# Designing a minibinder against a universal stress protein

The target, a universal stress protein from Falsigemmobacter intermedius: MPQSDAGSVSEIAVSLVSDDPEKLQSRLLDQATVIAASLRLPLRLLNIWHLPEKHILRSTRVKARDEEIRARLHHQREVARAGVDRLRKDRPQLKAVIDLEGSPHRALAGYLADRTGVLTLISPPPQRIPGSARWLPDLHAGCRSPLLILP

The starting binder, 91 residues long: MKGLVKILKEFLKLLKKKAKKGIVKVIFLYSEEDDDDDDDYNVKVKALVVKDDGGKYKFKEYEKSSKASSSSAEKKLTKIRKEVLKDLKKL

The site on the target centres on a strand running from Leu147 to Leu150 and the loop before it, Cys143 to Pro146. Nearby are helical residues, including Ile35, Ser38 and Leu39 in one stretch and Leu136, Leu139 and His140 in another.

Nothing here rests on measurement: every structure and every effect is a prediction. Each mutant is made from, and compared with, the best design so far, called the template. Substitutions are always in the binder. The first template is the starting binder, which cannot be placed reliably on the target, so its residues have no assignable contacts.

## The binder's helix and sheet

Problem 1. Leu8 in helix 1 changes to Lys, and Phe59 in strand 3 to Val. What happens to binding?

Solution. It likely goes down, and the mutant has no reliable placement either. Losing two large hydrophobic side chains may cost packing, within the binder or against the target. The template stays.

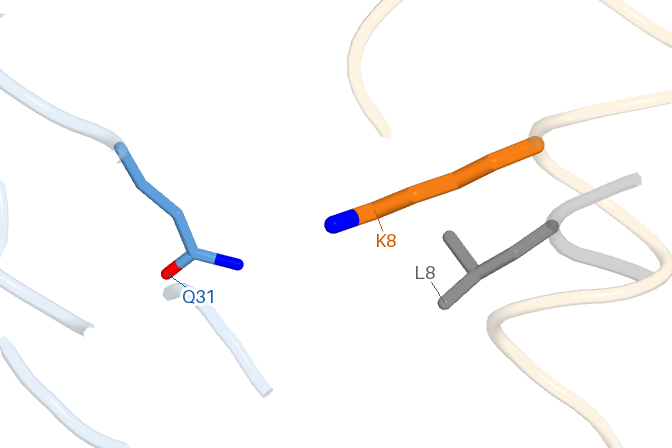
Leu8 to Lys with target Gln31, the old binder laid onto the new pose (old side chain gray, new one orange, target residues blue). In every panel, a dashed line is a polar contact in that particular model; a bond that most other predictions lack is treated as absent in the text.

Problem 2. True or false: with Phe28 to Glu and Glu32 to Phe, both in strand 1, the binder no longer binds as well as the template.

Solution. True, it is predicted to bind less well, with no dependable contacts to show why. The composition is unchanged, which suggests that the positions of the ring and the charge matter.

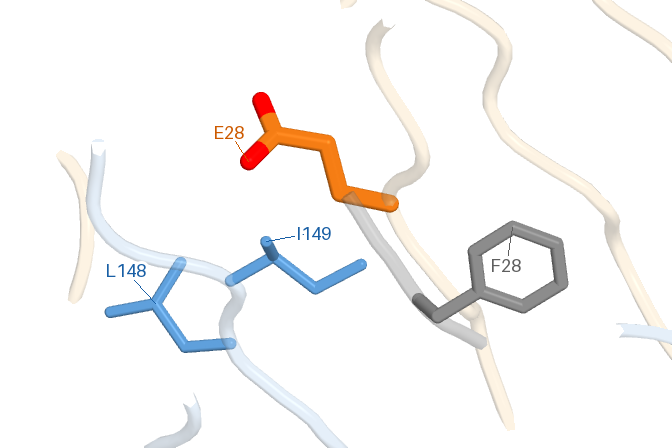
Phe28 to Glu with target Leu148 and Ile149, the old binder laid onto the new pose.

Problem 3. Does Leu12 to Asn in helix 1, together with Lys25 to Phe in strand 1, reduce affinity?

Solution. Yes, predicted affinity falls. The placement remains uncertain. Asn is polar and suits a helix less well than Leu, which may contribute.

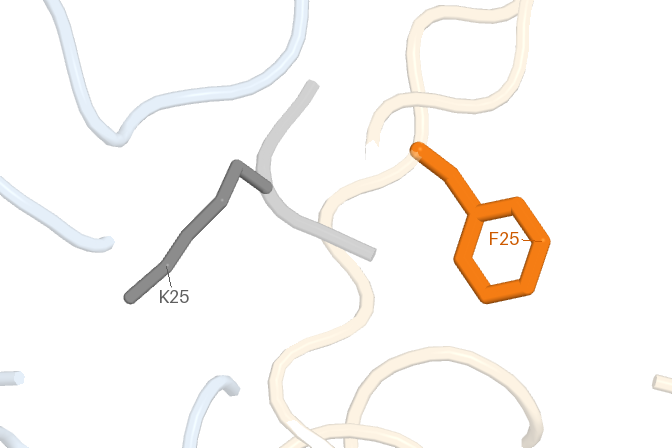
Lys25 to Phe, the old binder laid onto the new pose, with no target residue close enough to draw.

Problem 4. Helix 1 takes Leu4 to Phe and Leu8 to Ile. For binding, is this an upgrade or a downgrade?

Solution. Neither; the prediction is a sideways move, with no settled binding mode. Both positions remain hydrophobic, perhaps preserving the character of the helix. The substitutions are not kept.

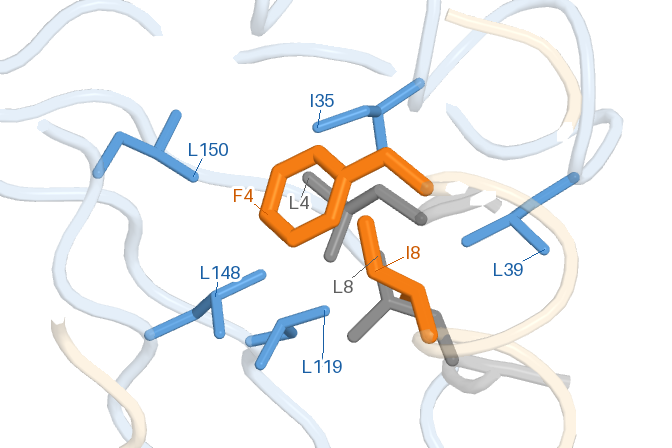
Leu4 to Phe and Leu8 to Ile with target Ile35, Leu39, Leu119, Leu148 and Leu150.

Problem 5. Would Leu29 to Val and Tyr30 to Phe, neighbours in strand 1, compromise the binder's hold?

Solution. Unlikely; the modelled hold stays about the same, and the placement is still unresolved. Both changes are conservative and suit a strand, which may explain this. The template stays.

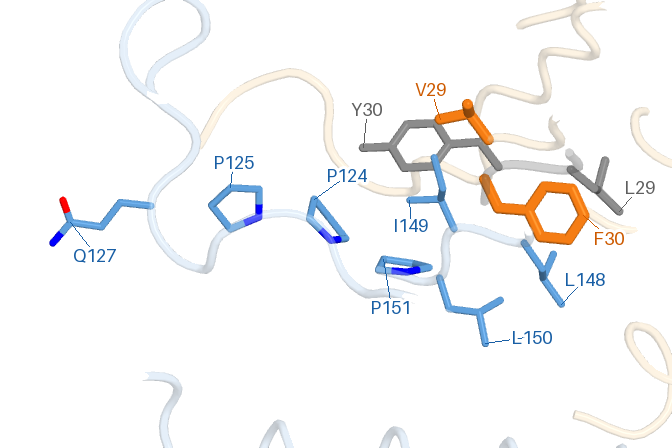
Leu29 to Val and Tyr30 to Phe with target Pro124, Pro125, Gln127 and Leu148 through Pro151.

Problem 6. Is Lys16 to Arg in helix 1, paired with Glu32 to Lys in strand 1, likely to strengthen binding?

Solution. No, the pair is predicted to be neutral and is not kept. No trustworthy contacts emerge. Position 16 keeps its charge, and reversing the charge at 32 appears to do little in this pairing.

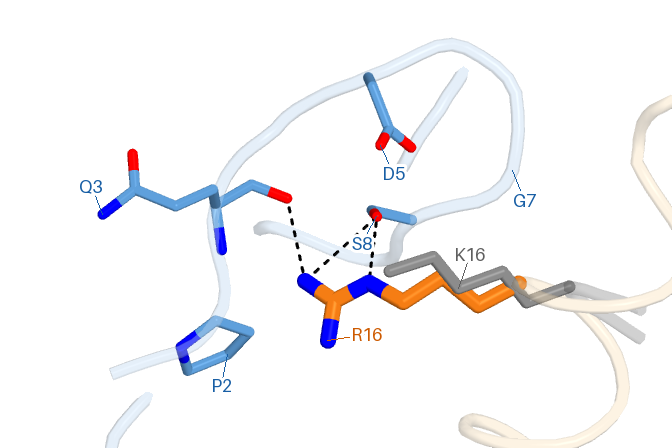
Lys16 to Arg with target Pro2, Gln3, Asp5, Gly7 and Ser8.

## The leucines of helix 1, with strands 1 and 3

Problem 7. What happens to binding with Leu15 to Ala in helix 1 and Glu32 to Leu in strand 1?

Solution. It is expected to go down. With no reliable complex to inspect, lost packing at the shortened residue 15 is only one possible cause.

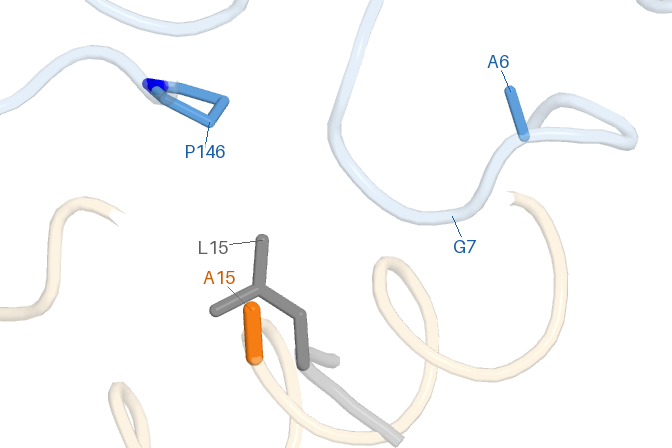
Leu15 to Ala with target Ala6, Gly7 and Pro146.

Problem 8. True or false: with Lys25 to Arg in strand 1 and Phe59 to Ala in strand 3, the mutant binds less well than the template.

Solution. False; predicted binding is about equal, and the template stays. Position 25 remains long and positive. Losing the ring at 59 may cost little in a binder that has no settled position anyway.

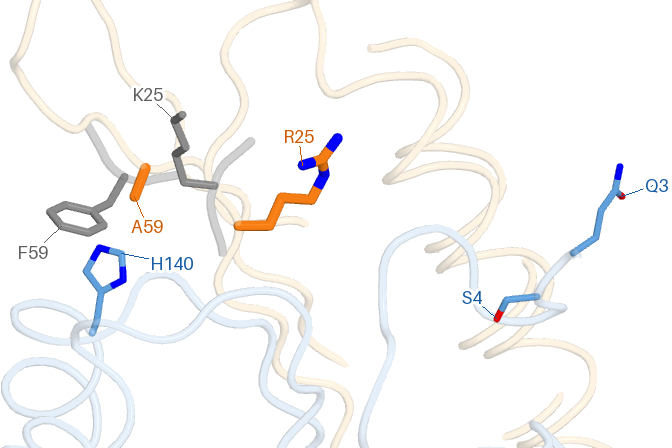
Lys25 to Arg and Phe59 to Ala with target Gln3, Ser4 and His140.

Problem 9. Does Leu8 to Gln in helix 1, with Phe28 to Met in strand 1, reduce affinity?

Solution. Yes, computed affinity drops, and the placement stays doubtful. Either the polar amide at 8 or the loss of the flat ring at 28 could weaken hydrophobic packing.

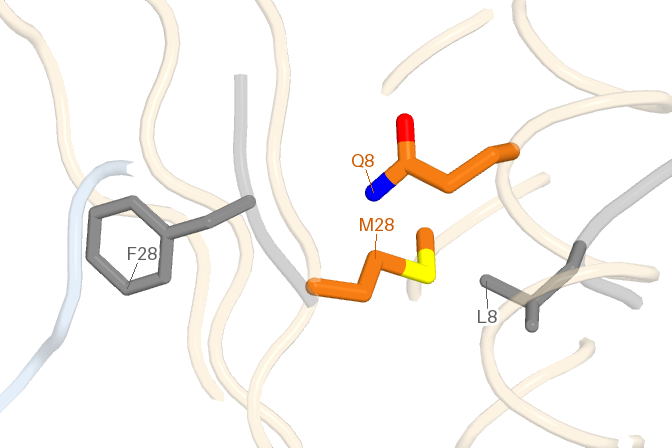
Leu8 to Gln and Phe28 to Met, the old binder laid onto the new pose, with no target residue close enough to draw.

Problem 10. Is the mutant with Leu8 to His in helix 1 and Phe59 to Met in strand 3 an upgrade or a downgrade?

Solution. A predicted downgrade, again without a clear binding mode. Since this template tolerates a mutant carrying Ala59, suspicion falls on the more polar residue at 8, although it is not tested alone.

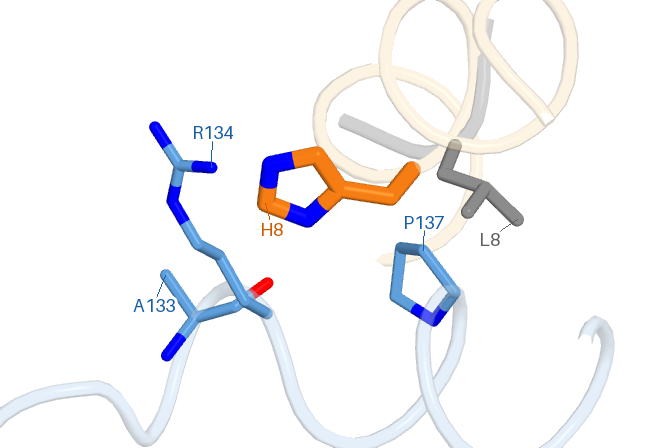
Leu8 to His with target Ala133, Arg134 and Pro137, the old binder laid onto the new pose.

Problem 11. Would Leu15 to Lys in helix 1 and Val24 to Arg in strand 1 compromise the hold on the target?

Solution. Yes, the modelled hold weakens. No contacts can be trusted, but exchanging two hydrophobic side chains for positive charges may disturb packing.

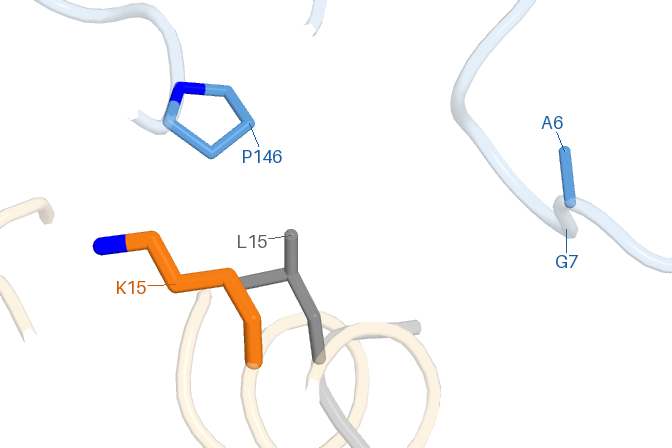
Leu15 to Lys with target Ala6, Gly7 and Pro146.

Problem 12. Is Leu8 to Trp in helix 1, with Ser31 to Val in strand 1, likely to strengthen binding?

Solution. No, it is predicted to weaken it, and the placement remains unclear. Mutants with Lys, Gln, His or Trp at 8 all lose ground, while the one with Ile holds level. This suggests a preference for a medium aliphatic side chain, though each carries a second substitution.

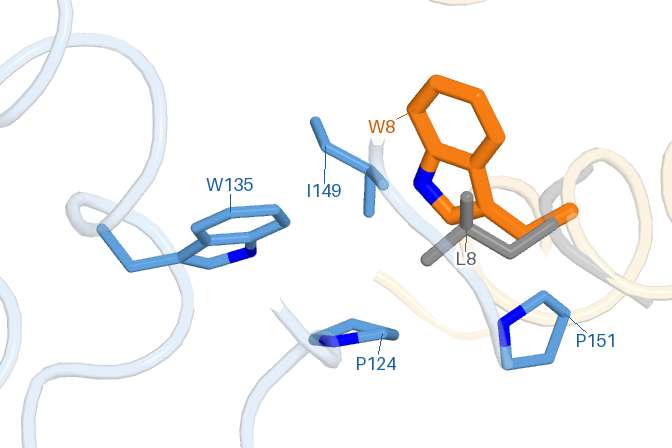
Leu8 to Trp with target Pro124, Trp135, Ile149 and Pro151, the old binder laid onto the new pose.

## Around strand 1 of the binder

Problem 13. The template is still the starting binder. What happens to binding with Leu4 to Ser in helix 1 and Phe28 to Tyr in strand 1?

Solution. It likely goes down. The mutant offers no reliable contacts, but each substitution brings a hydroxyl to a nonpolar position, and either could be costly to bury.

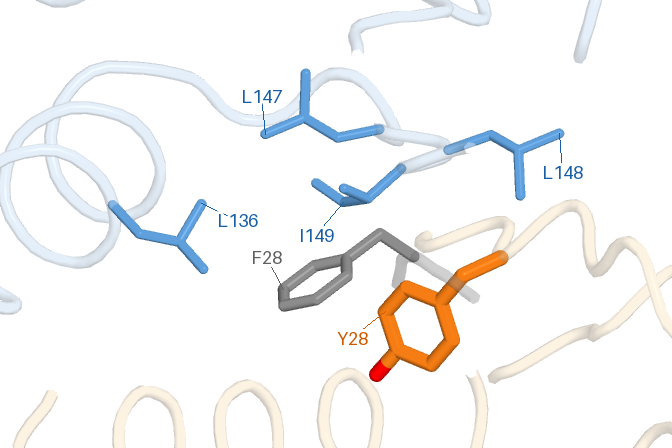
Phe28 to Tyr with target Leu136, Leu147, Leu148 and Ile149.

Problem 14. True or false: with Lys20 to Asp in the loop after helix 1 and Tyr30 to Glu in strand 1, the binder no longer binds as well as the template.

Solution. False; it is predicted to bind better, and it can now be placed on the target. Neither Asp20 nor Glu30 touches the target consistently, so their contacts do not explain the gain. Making this lysine-rich binder less positive may help. Both substitutions are carried into the new template.

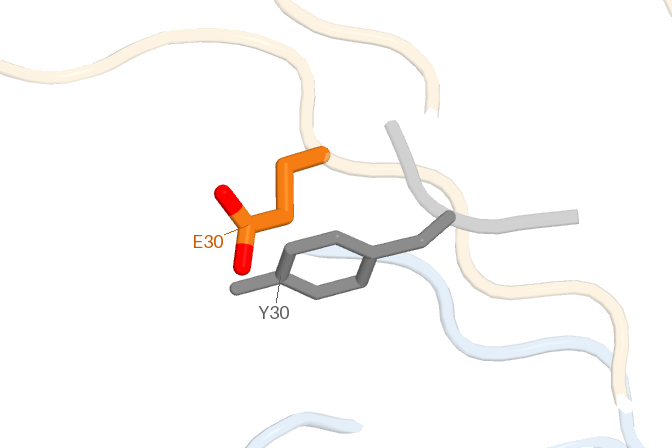
Tyr30 to Glu, the old binder laid onto the new pose, with no target residue close enough to draw.

Problem 15. In the template, loop residue Ile23 has no lasting contact with the target, and Lys25 in strand 1 only grazes target Ser145 and Leu147. Does Ile23 to Leu with Lys25 to Ser reduce affinity?

Solution. No, it raises predicted affinity greatly, and this mutant becomes the template. Leu23 still has no regular target partner, but Ser25 hydrogen-bonds to the backbone of target Cys143 and rests against Arg144 and Ser145. The binder also shifts, bringing its Ala19 onto target Ala6, its Ile27 onto target Leu139 and its Leu29 onto target Leu136.

A small polar side chain probably fits against this target loop better than a long positive one close to Arg144, letting the strand settle. The contacts point to Ser25, but a contribution from Leu23 cannot be excluded.

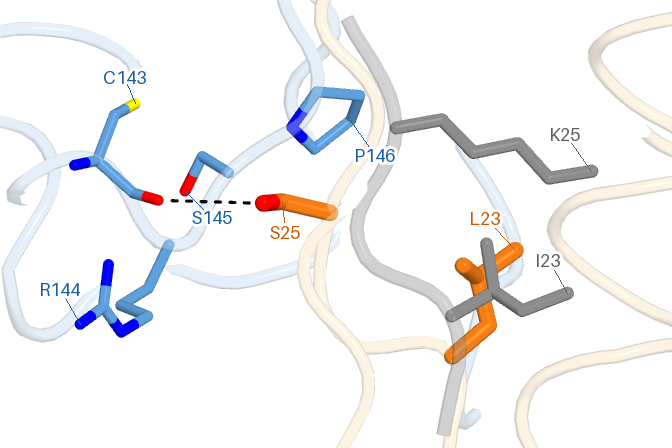
Ile23 to Leu and Lys25 to Ser with target Cys143, Arg144, Ser145 and Pro146.

## The target's strand and its flanks

Problem 16. Binder Leu15 in helix 1 lies against target Pro146, and binder Phe59 in strand 3 against target His140 and Ala141. Is Leu15 to Ile with Phe59 to Trp an upgrade or a downgrade?

Solution. A large predicted downgrade. Ile15 only brushes Pro146, and Trp59 keeps His140 but loses Ala141. Binder Ala19 leaves target Ala6, while Ser25 loses its hydrogen bond to target Cys143 and its contact with Arg144. Both substitutions are hydrophobic, so shape is the likely trouble: branching near the backbone or a larger ring may unseat the binder. The template stays.

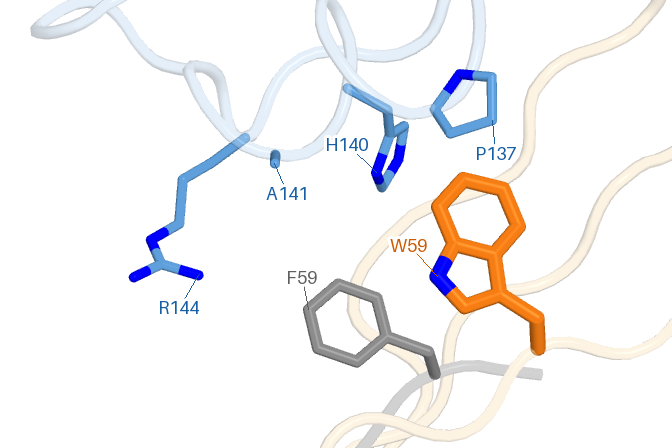
Phe59 to Trp with target Pro137, His140, Ala141 and Arg144.

Problem 17. Binder Lys16 in helix 1 skims target Ala6, Gly7 and Ser8. Binder Phe28 in strand 1 forms backbone hydrogen bonds with target Leu147 and Ile149 and leans on Leu148. Would Lys16 to Met and Phe28 to Tyr compromise the hold?

Solution. Yes, the predicted hold weakens severely, and the binder can no longer be placed with confidence. A hydroxyl may be unwelcome beside target Leu148. Every mutant replacing Phe28 fares worse, which supports this reading without clearing Met16. Neither substitution is kept.

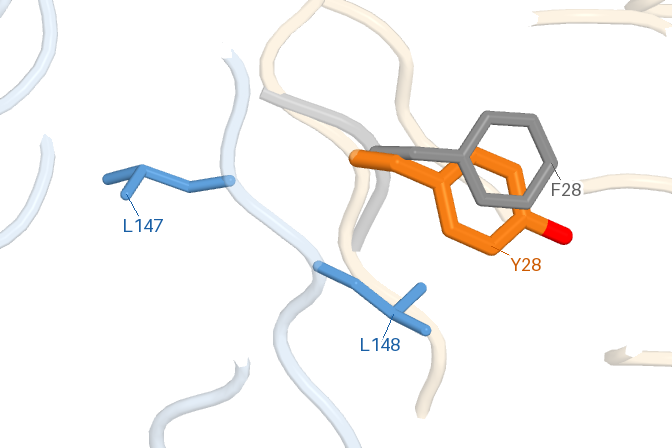
Phe28 to Tyr with target Leu147 and Leu148, the mutant laid onto the template's pose.

Problem 18. Binder Val5 in helix 1 sits against target Ser38, and binder Phe59 against target His140 and Ala141. Is Val5 to Thr with Phe59 to Leu likely to strengthen binding?

Solution. No, predicted binding is much weaker, and the defined placement is lost. Thr adds polarity at a packed position, and Leu may cover His140 and Ala141 less well than a flat ring. Either could be responsible. The earlier tolerance of Ala59 comes from a template with no settled interface to lose.

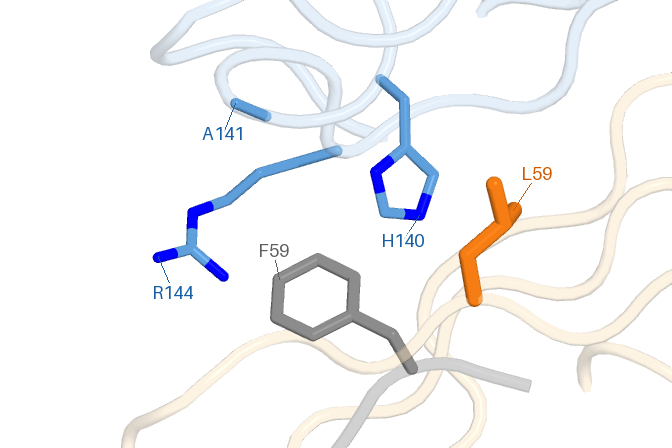
Phe59 to Leu with target His140, Ala141 and Arg144.

## The whole interface

The best design is the mutant of Problem 15. It carries Lys20 to Asp, Ile23 to Leu, Lys25 to Ser and Tyr30 to Glu, has a confidently modelled interface, and is predicted to bind far better than the start.

Its sequence: MKGLVKILKEFLKLLKKKADKGLVSVIFLESEEDDDDDDDYNVKVKALVVKDDGGKYKFKEYEKSSKASSSSAEKKLTKIRKEVLKDLKKL

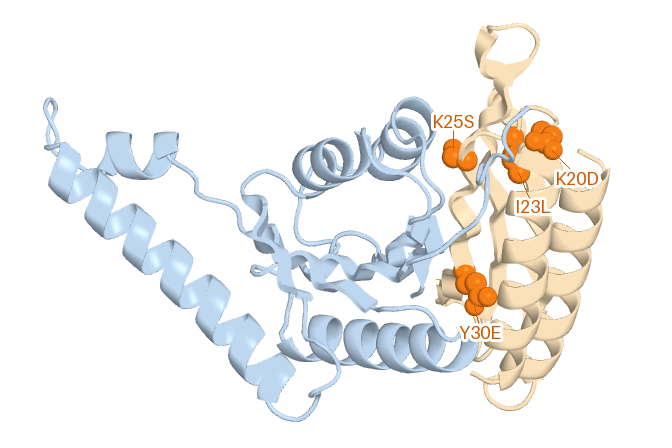
The final complex, target pale blue and binder pale orange, with side chains that differ from the start as orange spheres.

The predictions favor a binder strand that pairs with the target's strand. Binder Val26, Phe28 and Glu30 supply backbone hydrogen bonds to target Leu147 and Ile149. Hydrophobic side chains reinforce the pairing: Ile27 meets target Leu139 and Leu147, Phe28 meets target Leu148, and Leu29 meets target Leu136 and Ile149. At binder position 25, a small hydrogen-bonding side chain appears best suited to the target loop from Cys143 to Ser145.

On one flank, the predictions favor an aliphatic helix face, with binder Leu4 on target Leu150, Val5 on Ser38, Leu8 on Ile35 and Leu148, Leu12 on Val9 and Leu39, and Leu15 on Pro146. On the other, they favor Phe at binder position 59, against target His140 and Ala141, with binder Leu48 and Tyr57 covering target Leu136 and Arg144 respectively. The acidic residues at binder positions 20 and 30 are favored as a pair.

Since all substitutions come in pairs, the cautions are inferences. The predictions disfavor polar residues on the helix face, a bulky ring at position 8 and replacements for Phe28. Once the binder is seated, they also disfavor seemingly conservative changes involving Val5, Leu15 or Phe59.